# Nanobody variants against a Bosea acylphosphatase

The target was an acylphosphatase from an unclassified Bosea.

Target sequence: MTALRIIVSGVVQGVGYRQWLRERALLAGVAGWVRNRSDGTVEALLAGAPDTLEALVAEARKGPRGARVTDIERREASAADHADPDFPIAPSL

Starting nanobody (VHH), numbered sequentially along the chain: QLQLVESGGGLVQAGGSMRLSCAASRNISDFISGWHRQAPGKQRELVAKIEGGSTTYADSVKGRFTISRDNTKNTVYLQMNSLKVEDTAVYYCAALDTSINKIYWGQGTQVTVSS

Here is the predicted structure of the unmutated complex.
Amino acid sequence: MTALRIIVSGVVQGVGYRQWLRERALLAGVAGWVRNRSDGTVEALLAGAPDTLEALVAEARKGPRGARVTDIERREASAADHADPDFPIAPSL
Amino acid sequence: QLQLVESGGGLVQAGGSMRLSCAASRNISDFISGWHRQAPGKQRELVAKIEGGSTTYADSVKGRFTISRDNTKNTVYLQMNSLKVEDTAVYYCAALDTSINKIYWGQGTQVTVSS
Repeated sequence: MTALRIIVSGVVQGVGYRQWLRERALLAGVAGWVRNRSDGTVEALLAGAPDTLEALVAEARKGPRGARVTDIERREASAADHADPDFPIAPSL
Repeated sequence: QLQLVESGGGLVQAGGSMRLSCAASRNISDFISGWHRQAPGKQRELVAKIEGGSTTYADSVKGRFTISRDNTKNTVYLQMNSLKVEDTAVYYCAALDTSINKIYWGQGTQVTVSS
């Protein structure tokens, strides 16, 4: 199991992005969480098999109708990150 | 509303084969369908996924398992060959309605592979 944190930039808040990503993560068997950030980005923790995470990030670049993803920054997951198998929409930061 | 009902599970010897079926209560041809499994004490994991004509498999089952569907019967299948004890798990059918972004799950069917 590998963990990856991403920051998604663009038109990604108020367009159903968090719920869209959650359903795809659940279908893919990826644990983690997703949340809005005050700077207008969406942040997610993704935990799963490396190839599965890469496929999910590729989907995340597309997003739901209404979203326009301009960048996805990758960050390493910290030791304090906890991936939840129910992939909740976490409180905004 | 969508109901998914798995069938075909049971006991099988290692090296054997088994076919799981997932019957949907209505047409799911436009859905992304998949099979997951959960072994005792482990997290649920994706086994296979089908979207249109494109299929994806977990590395642990690649070459041994095949997902398919028959849209005229609203049914998704998982053909499992060369079964290993490690394949023992409850297998769940999943279907994602991309038009409303909602995932549906079946209740699961037990597969037990004995050595």

All structures and outcomes below were computed with a structural model and, though plausible, remain unconfirmed by measurement.

## Ile103Asn

Mutating Ile103 to asparagine in the binder's CDR3 made the candidate far less likely to bind, by the model. The isoleucine had rested against target Leu26 and Leu27, with its backbone hydrogen-bonded to target Glu23. The candidate could not be placed reliably, probably because a polar amide is a poor partner for leucines.

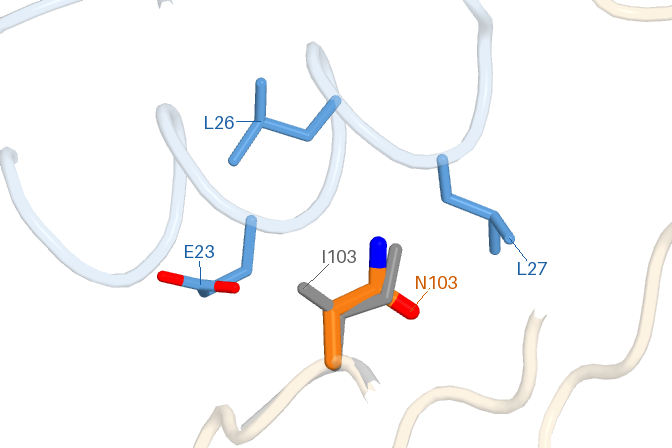
Ile103Asn laid onto the earlier pose, with the old side chain gray, the new one orange and target Glu23, Leu26 and Leu27 blue. Dashes in these pictures mark polar contacts in a single prediction; some don't hold up in repeat predictions, and the text doesn't count them.

## Lys102Asp

The CDR3 mutation Lys102Asp was predicted to destabilize the complex severely. Lys102 had only grazed target Glu23, yet no dependable binding arrangement remained. Reversing the charge may have introduced repulsion with that glutamate.

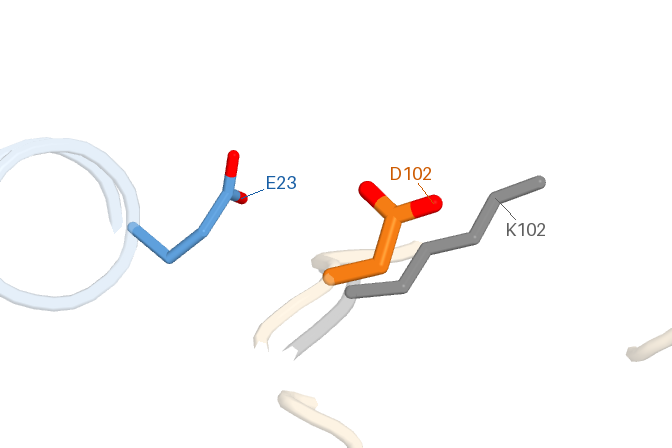
Lys102Asp laid onto the earlier pose beside target Glu23.

## Leu96Gly

With Leu96Gly, also in CDR3, the modelled interaction got much weaker. Leu96 had lain against target Arg24 and Leu27. Glycine has no side chain to cover this helical surface and also loosens the backbone, either of which could explain why the binder's placement became uncertain.

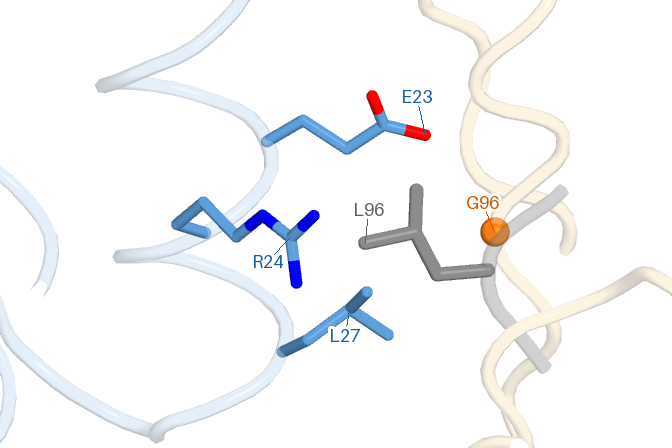
Leu96Gly with target Glu23, Arg24 and Leu27.

## Asn101Gln

Asn101Gln in CDR3 was expected to hurt, so the starting design remained the running best. Asn101 had hydrogen-bonded to target Arg24 and the backbone of target Gln19 while nestling against target Trp20 and Glu23. Glutamine carries the same amide one carbon farther out, perhaps too far for these partners, and the candidate had no well-defined position.

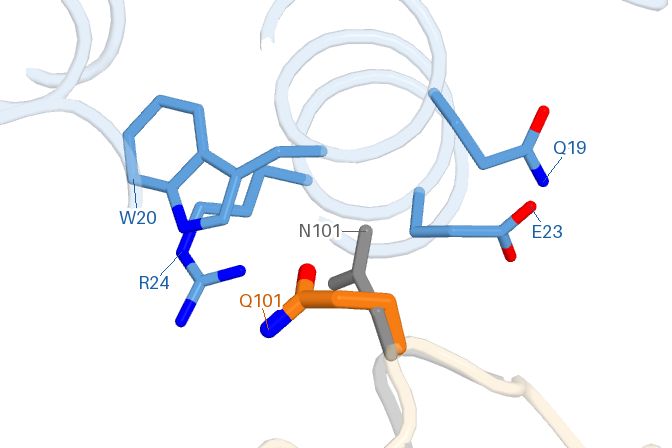
Asn101Gln laid onto the earlier pose, with target Gln19, Trp20, Glu23 and Arg24.

## Ile103Leu

Ile103Leu was expected to enhance affinity greatly and was carried forward in the new running best. Leucine kept the contact with target Leu26 and Leu27, though not the backbone hydrogen bond to target Glu23. In the binder's framework, His36 stopped leaning on target Leu27, and Asp59 no longer sat near the like charge of target Asp51. Leucine branches farther from the backbone than isoleucine and may have fitted the hydrophobic patch better, with reduced repulsion possibly contributing.

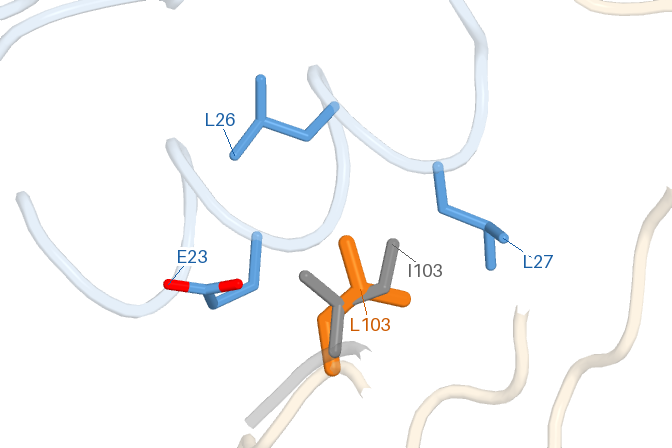
Ile103Leu with target Glu23, Leu26 and Leu27.

## Asn101Ile

Asn101Ile weakened the modelled interaction relative to the running best. The asparagine's hydrogen bonds disappeared, and isoleucine merely brushed target Gln19, Arg22, Glu23 and Leu26. The binder shifted, bringing its His36 against target Leu27 and forming salt bridges from its Lys49 and Glu51 to target Glu59 and Arg24, respectively. These gains apparently did not offset the losses, as binder Leu96 also left target Arg24 and Leu27, and binder Leu103 left target Leu26.

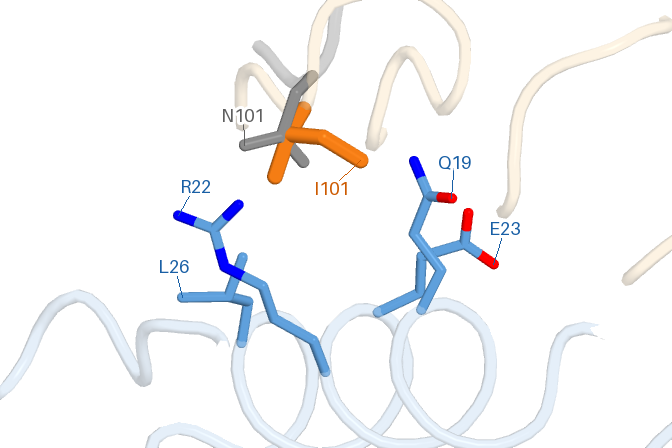
Asn101Ile with target Gln19, Arg22, Glu23 and Leu26, the old binder laid onto the new pose.

## Ile32Thr

In CDR1, Ile32Thr was expected to reduce affinity. Threonine met target Leu27 as isoleucine had, and binder Leu103 added contact with target Glu23. The contacts did not explain the decline, although a hydroxyl beside a leucine may be unfavorable.

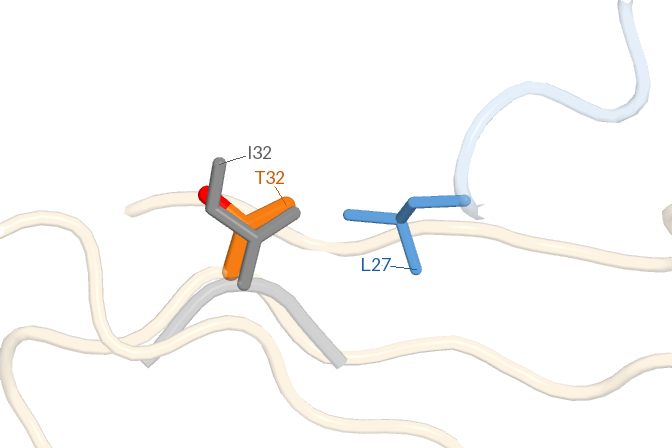
Ile32Thr beside target Leu27.

## Leu103Tyr

By the model, the Leu103Tyr candidate was much less likely to bind. Leucine had fitted against target Leu26 and Leu27, whereas tyrosine left the binder without a trustworthy placement. Its large, rigid ring was probably hard to accommodate against the helix.

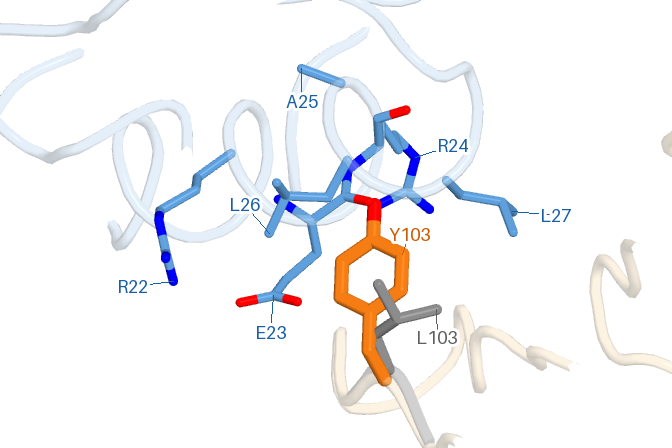
Leu103Tyr laid onto the earlier pose, with target residues Arg22 through Leu27.

## Asn101Gly

Asn101Gly was predicted to destabilize the complex markedly. It removed the side chain that had engaged target Gln19, Trp20, Glu23 and Arg24, and no clear binding mode emerged. Added flexibility in CDR3 may have compounded the loss.

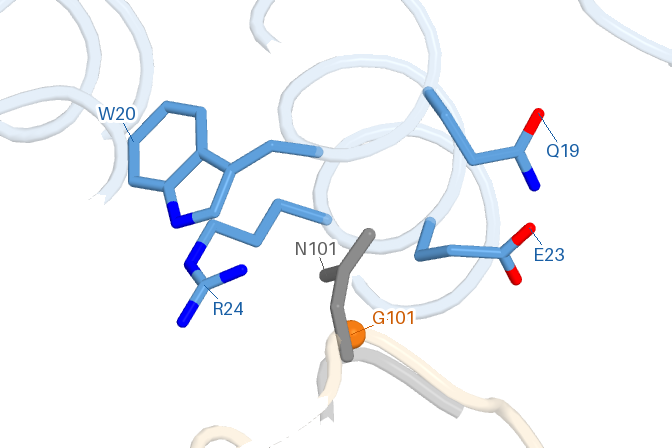
Asn101Gly laid onto the earlier pose, with target Gln19, Trp20, Glu23 and Arg24.

## Gly34Ser

The modelled interaction got weaker with Gly34Ser in CDR1. Glycine had made no consistent target contact, and serine only skimmed target Leu27. Binder Leu103 gained contact with target Glu23, but binder His36 lost its hydrogen bond to the backbone of target Leu27. Even a small side chain here may have disturbed that close approach.

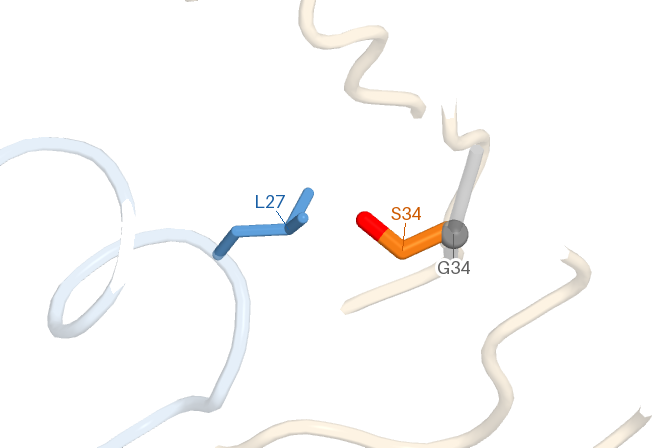
Gly34Ser beside target Leu27.

## Leu96Ile

Leu96Ile was expected to hurt considerably. Leucine had covered target Arg24 and Leu27, but with its isomer the model could not settle on a placement. Since both residues are hydrophobic and similar in size, the branch next to isoleucine's backbone was a plausible cause.

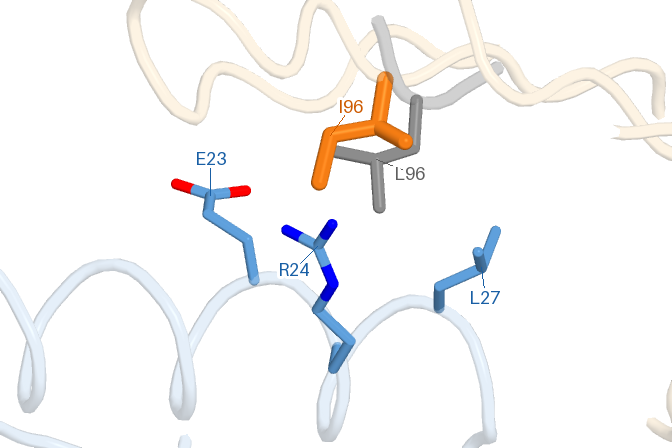
Leu96Ile with target Glu23, Arg24 and Leu27.

## Ile32Pro

Ile32Pro was predicted to stabilize the complex and joined Ile103Leu in the running best. Where isoleucine had pressed against target Leu27, proline made only glancing contact with that residue and target Arg24. Binder Glu51 in CDR2 gained a salt bridge to Arg24, while binder Asn101 lost its hydrogen bond to the same arginine. The backbone of binder Leu103 also formed a hydrogen bond to target Glu23. Proline may therefore have acted indirectly, constraining CDR1 so that other residues sat better.

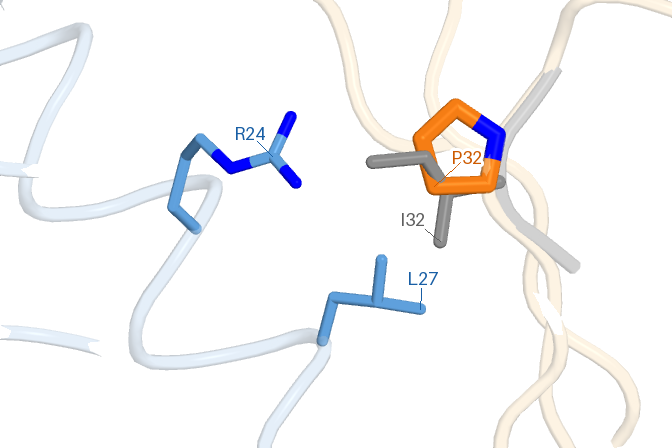
Ile32Pro with target Arg24 and Leu27.

## Leu103Phe

A large drop in affinity was expected from Leu103Phe. Leucine had provided the backbone hydrogen bond to target Glu23 and the fit against target Leu26 and Leu27, while phenylalanine yielded no reliable arrangement. Together with the tyrosine result, this suggested that the aromatic ring was a problem with or without a hydroxyl.

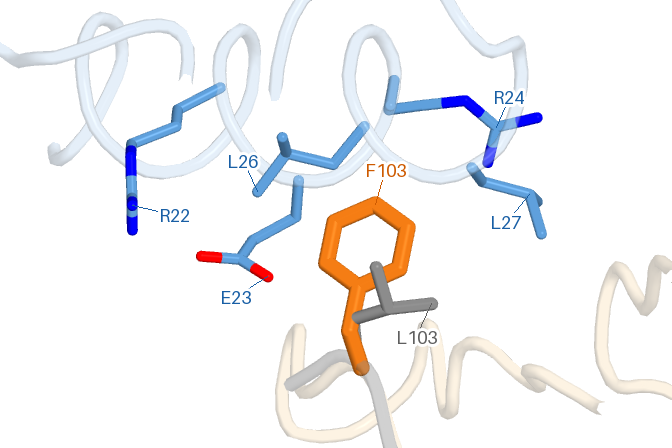
Leu103Phe laid onto the earlier pose, with target Arg22, Glu23, Arg24, Leu26 and Leu27.

## Leu96Glu

Leu96Glu made binding far less likely, by the model. Glutamate might in principle have paired with target Arg24, which leucine had contacted, but the binder's position became doubtful. Burying a charge against target Leu27, close to the acidic target Glu23, probably cost too much.

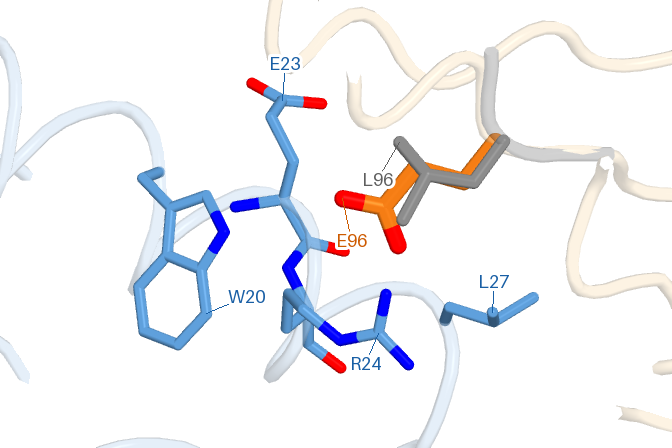
Leu96Glu laid onto the earlier pose, with target Trp20, Glu23, Arg24 and Leu27.

## Asn101Asp

Asn101Asp left the modelled interaction essentially unchanged and was not carried forward. Aspartate stayed against target Trp20 and formed a salt bridge with target Arg24, but gave up the hydrogen bond to target Gln19 and the contact with target Glu23. Binder Glu51 lost its own salt bridge to Arg24. The gains and losses of this similarly sized residue seemed to cancel.

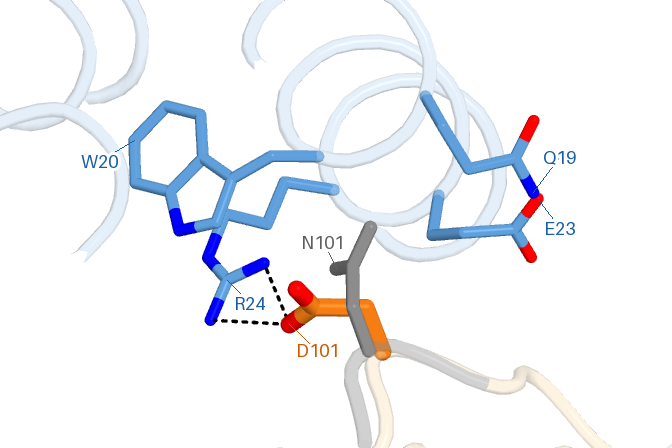
Asn101Asp with target Gln19, Trp20, Glu23 and Arg24.

## Lys49Arg

The CDR2 mutation Lys49Arg was expected to reduce affinity. Lysine had lain along target Leu27, and arginine exchanged that contact for a salt bridge with target Glu59. The nonpolar part of lysine's side chain may have contributed more than the new charge pair, which would have to compete with water.

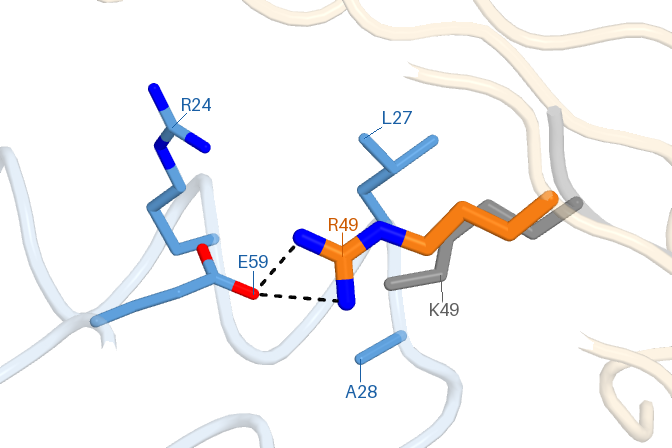
Lys49Arg with target Arg24, Leu27, Ala28 and Glu59.

## Asn101Ser

With Asn101Ser, the modelled interaction became much weaker. Serine hydrogen-bonded to target Gln19 and Glu23 but lacked asparagine's snug fit against target Trp20 and Glu23, and binder Leu103 lost its backbone hydrogen bond to that glutamate. Polarity alone appeared insufficient when the side chain was this short.

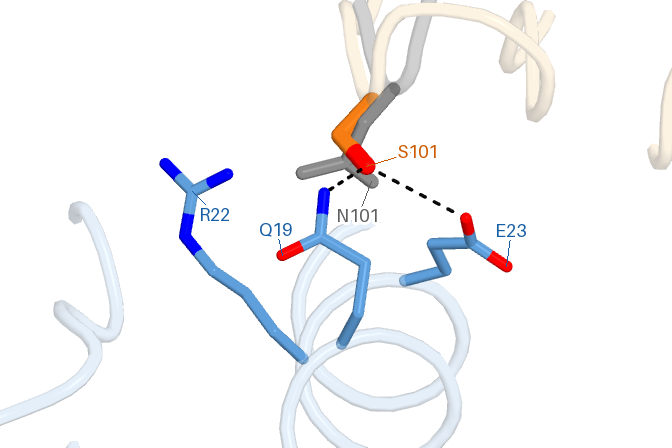
Asn101Ser with target Gln19, Arg22 and Glu23, the old binder laid onto the new pose.

## Leu103Arg

Leu103Arg was expected to hurt badly. Leucine had sat against target Leu26 and Leu27 and hydrogen-bonded through its backbone to target Glu23, but with arginine the model found no convincing placement. A long, charged side chain probably suited this hydrophobic patch poorly, despite the nearby glutamate.

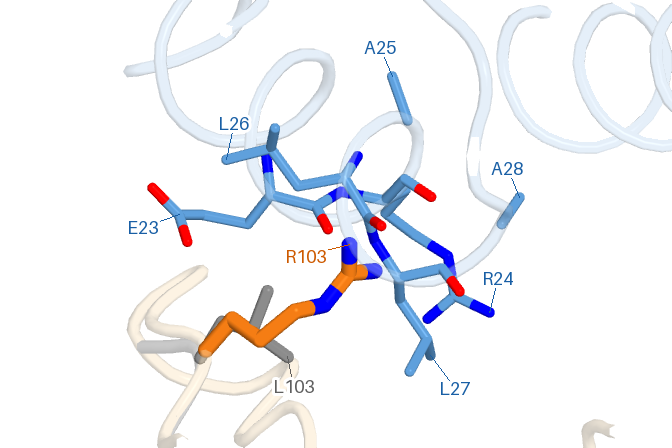
Leu103Arg laid onto the earlier pose, with target residues Glu23 through Ala28.

## Leu96Ile in the Pro32 background

Leu96Ile, this time in a binder carrying Pro32, was predicted to destabilize the complex. Isoleucine kept leucine's contacts with target Arg24 and Leu27 and also reached target Glu23, while binder Gln43 in the framework parted from target Pro85. The local contacts did not explain the decline, but both backgrounds pointed to a preference for leucine's shape.

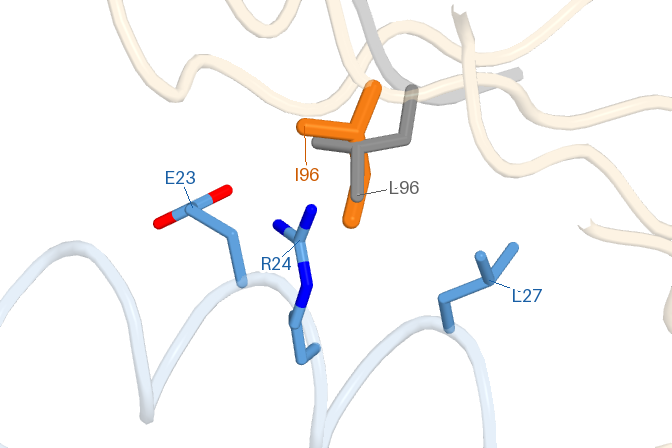
Leu96Ile in the Pro32 background, with target Glu23, Arg24 and Leu27.

## The design with Ile32Pro and Ile103Leu

The best candidate overall carried Ile32Pro and Ile103Leu. By the model, it was far more likely to bind than the starting design, and its interface was predicted with confidence.

Final nanobody sequence: QLQLVESGGGLVQAGGSMRLSCAASRNISDFPSGWHRQAPGKQRELVAKIEGGSTTYADSVKGRFTISRDNTKNTVYLQMNSLKVEDTAVYYCAALDTSINKLYWGQGTQVTVSS

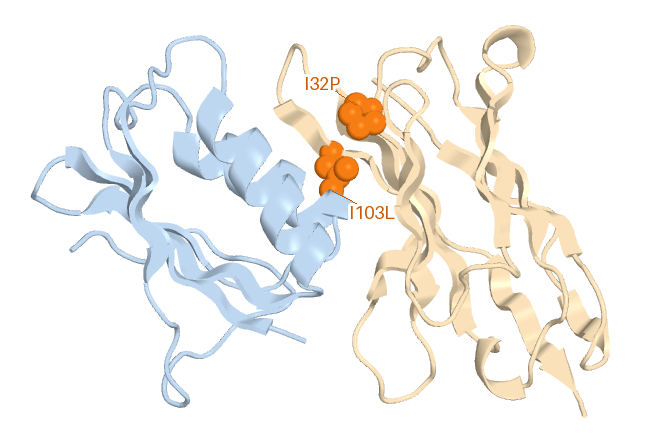
The whole final complex, with the target pale blue, the binder pale orange and the side chains introduced by Ile32Pro and Ile103Leu as orange spheres.

## What the predictions favored

The predictions favored a binder whose CDR3 closely fitted the target helix from Gln19 to Ala28. Binder positions 96 and 103 both preferred leucine, the former against target Arg24 and Leu27 and the latter against target Leu26 and Leu27. Even isoleucine was inferior at both. Glycine and glutamate at 96, and aromatic, polar or charged replacements at 103, were strongly disfavored. Binder position 101, beside target Trp20, called for a polar side chain the size of asparagine or aspartate, as smaller, longer and hydrophobic residues all fared worse. Aspartate was best avoided at binder position 102, near target Glu23.

Outside CDR3, the model preferred proline at binder position 32, which came with a salt bridge from binder Glu51 to target Arg24. It also favored glycine over serine at 34, possibly leaving room for binder His36 to reach the backbone of target Leu27, and lysine over arginine at 49, alongside that same leucine. Binder Gln43 and Leu46 added framework contacts with target Pro85 and Ala28, respectively, but were not varied. New salt bridges were not favored when they came at the cost of a close fit against the helix.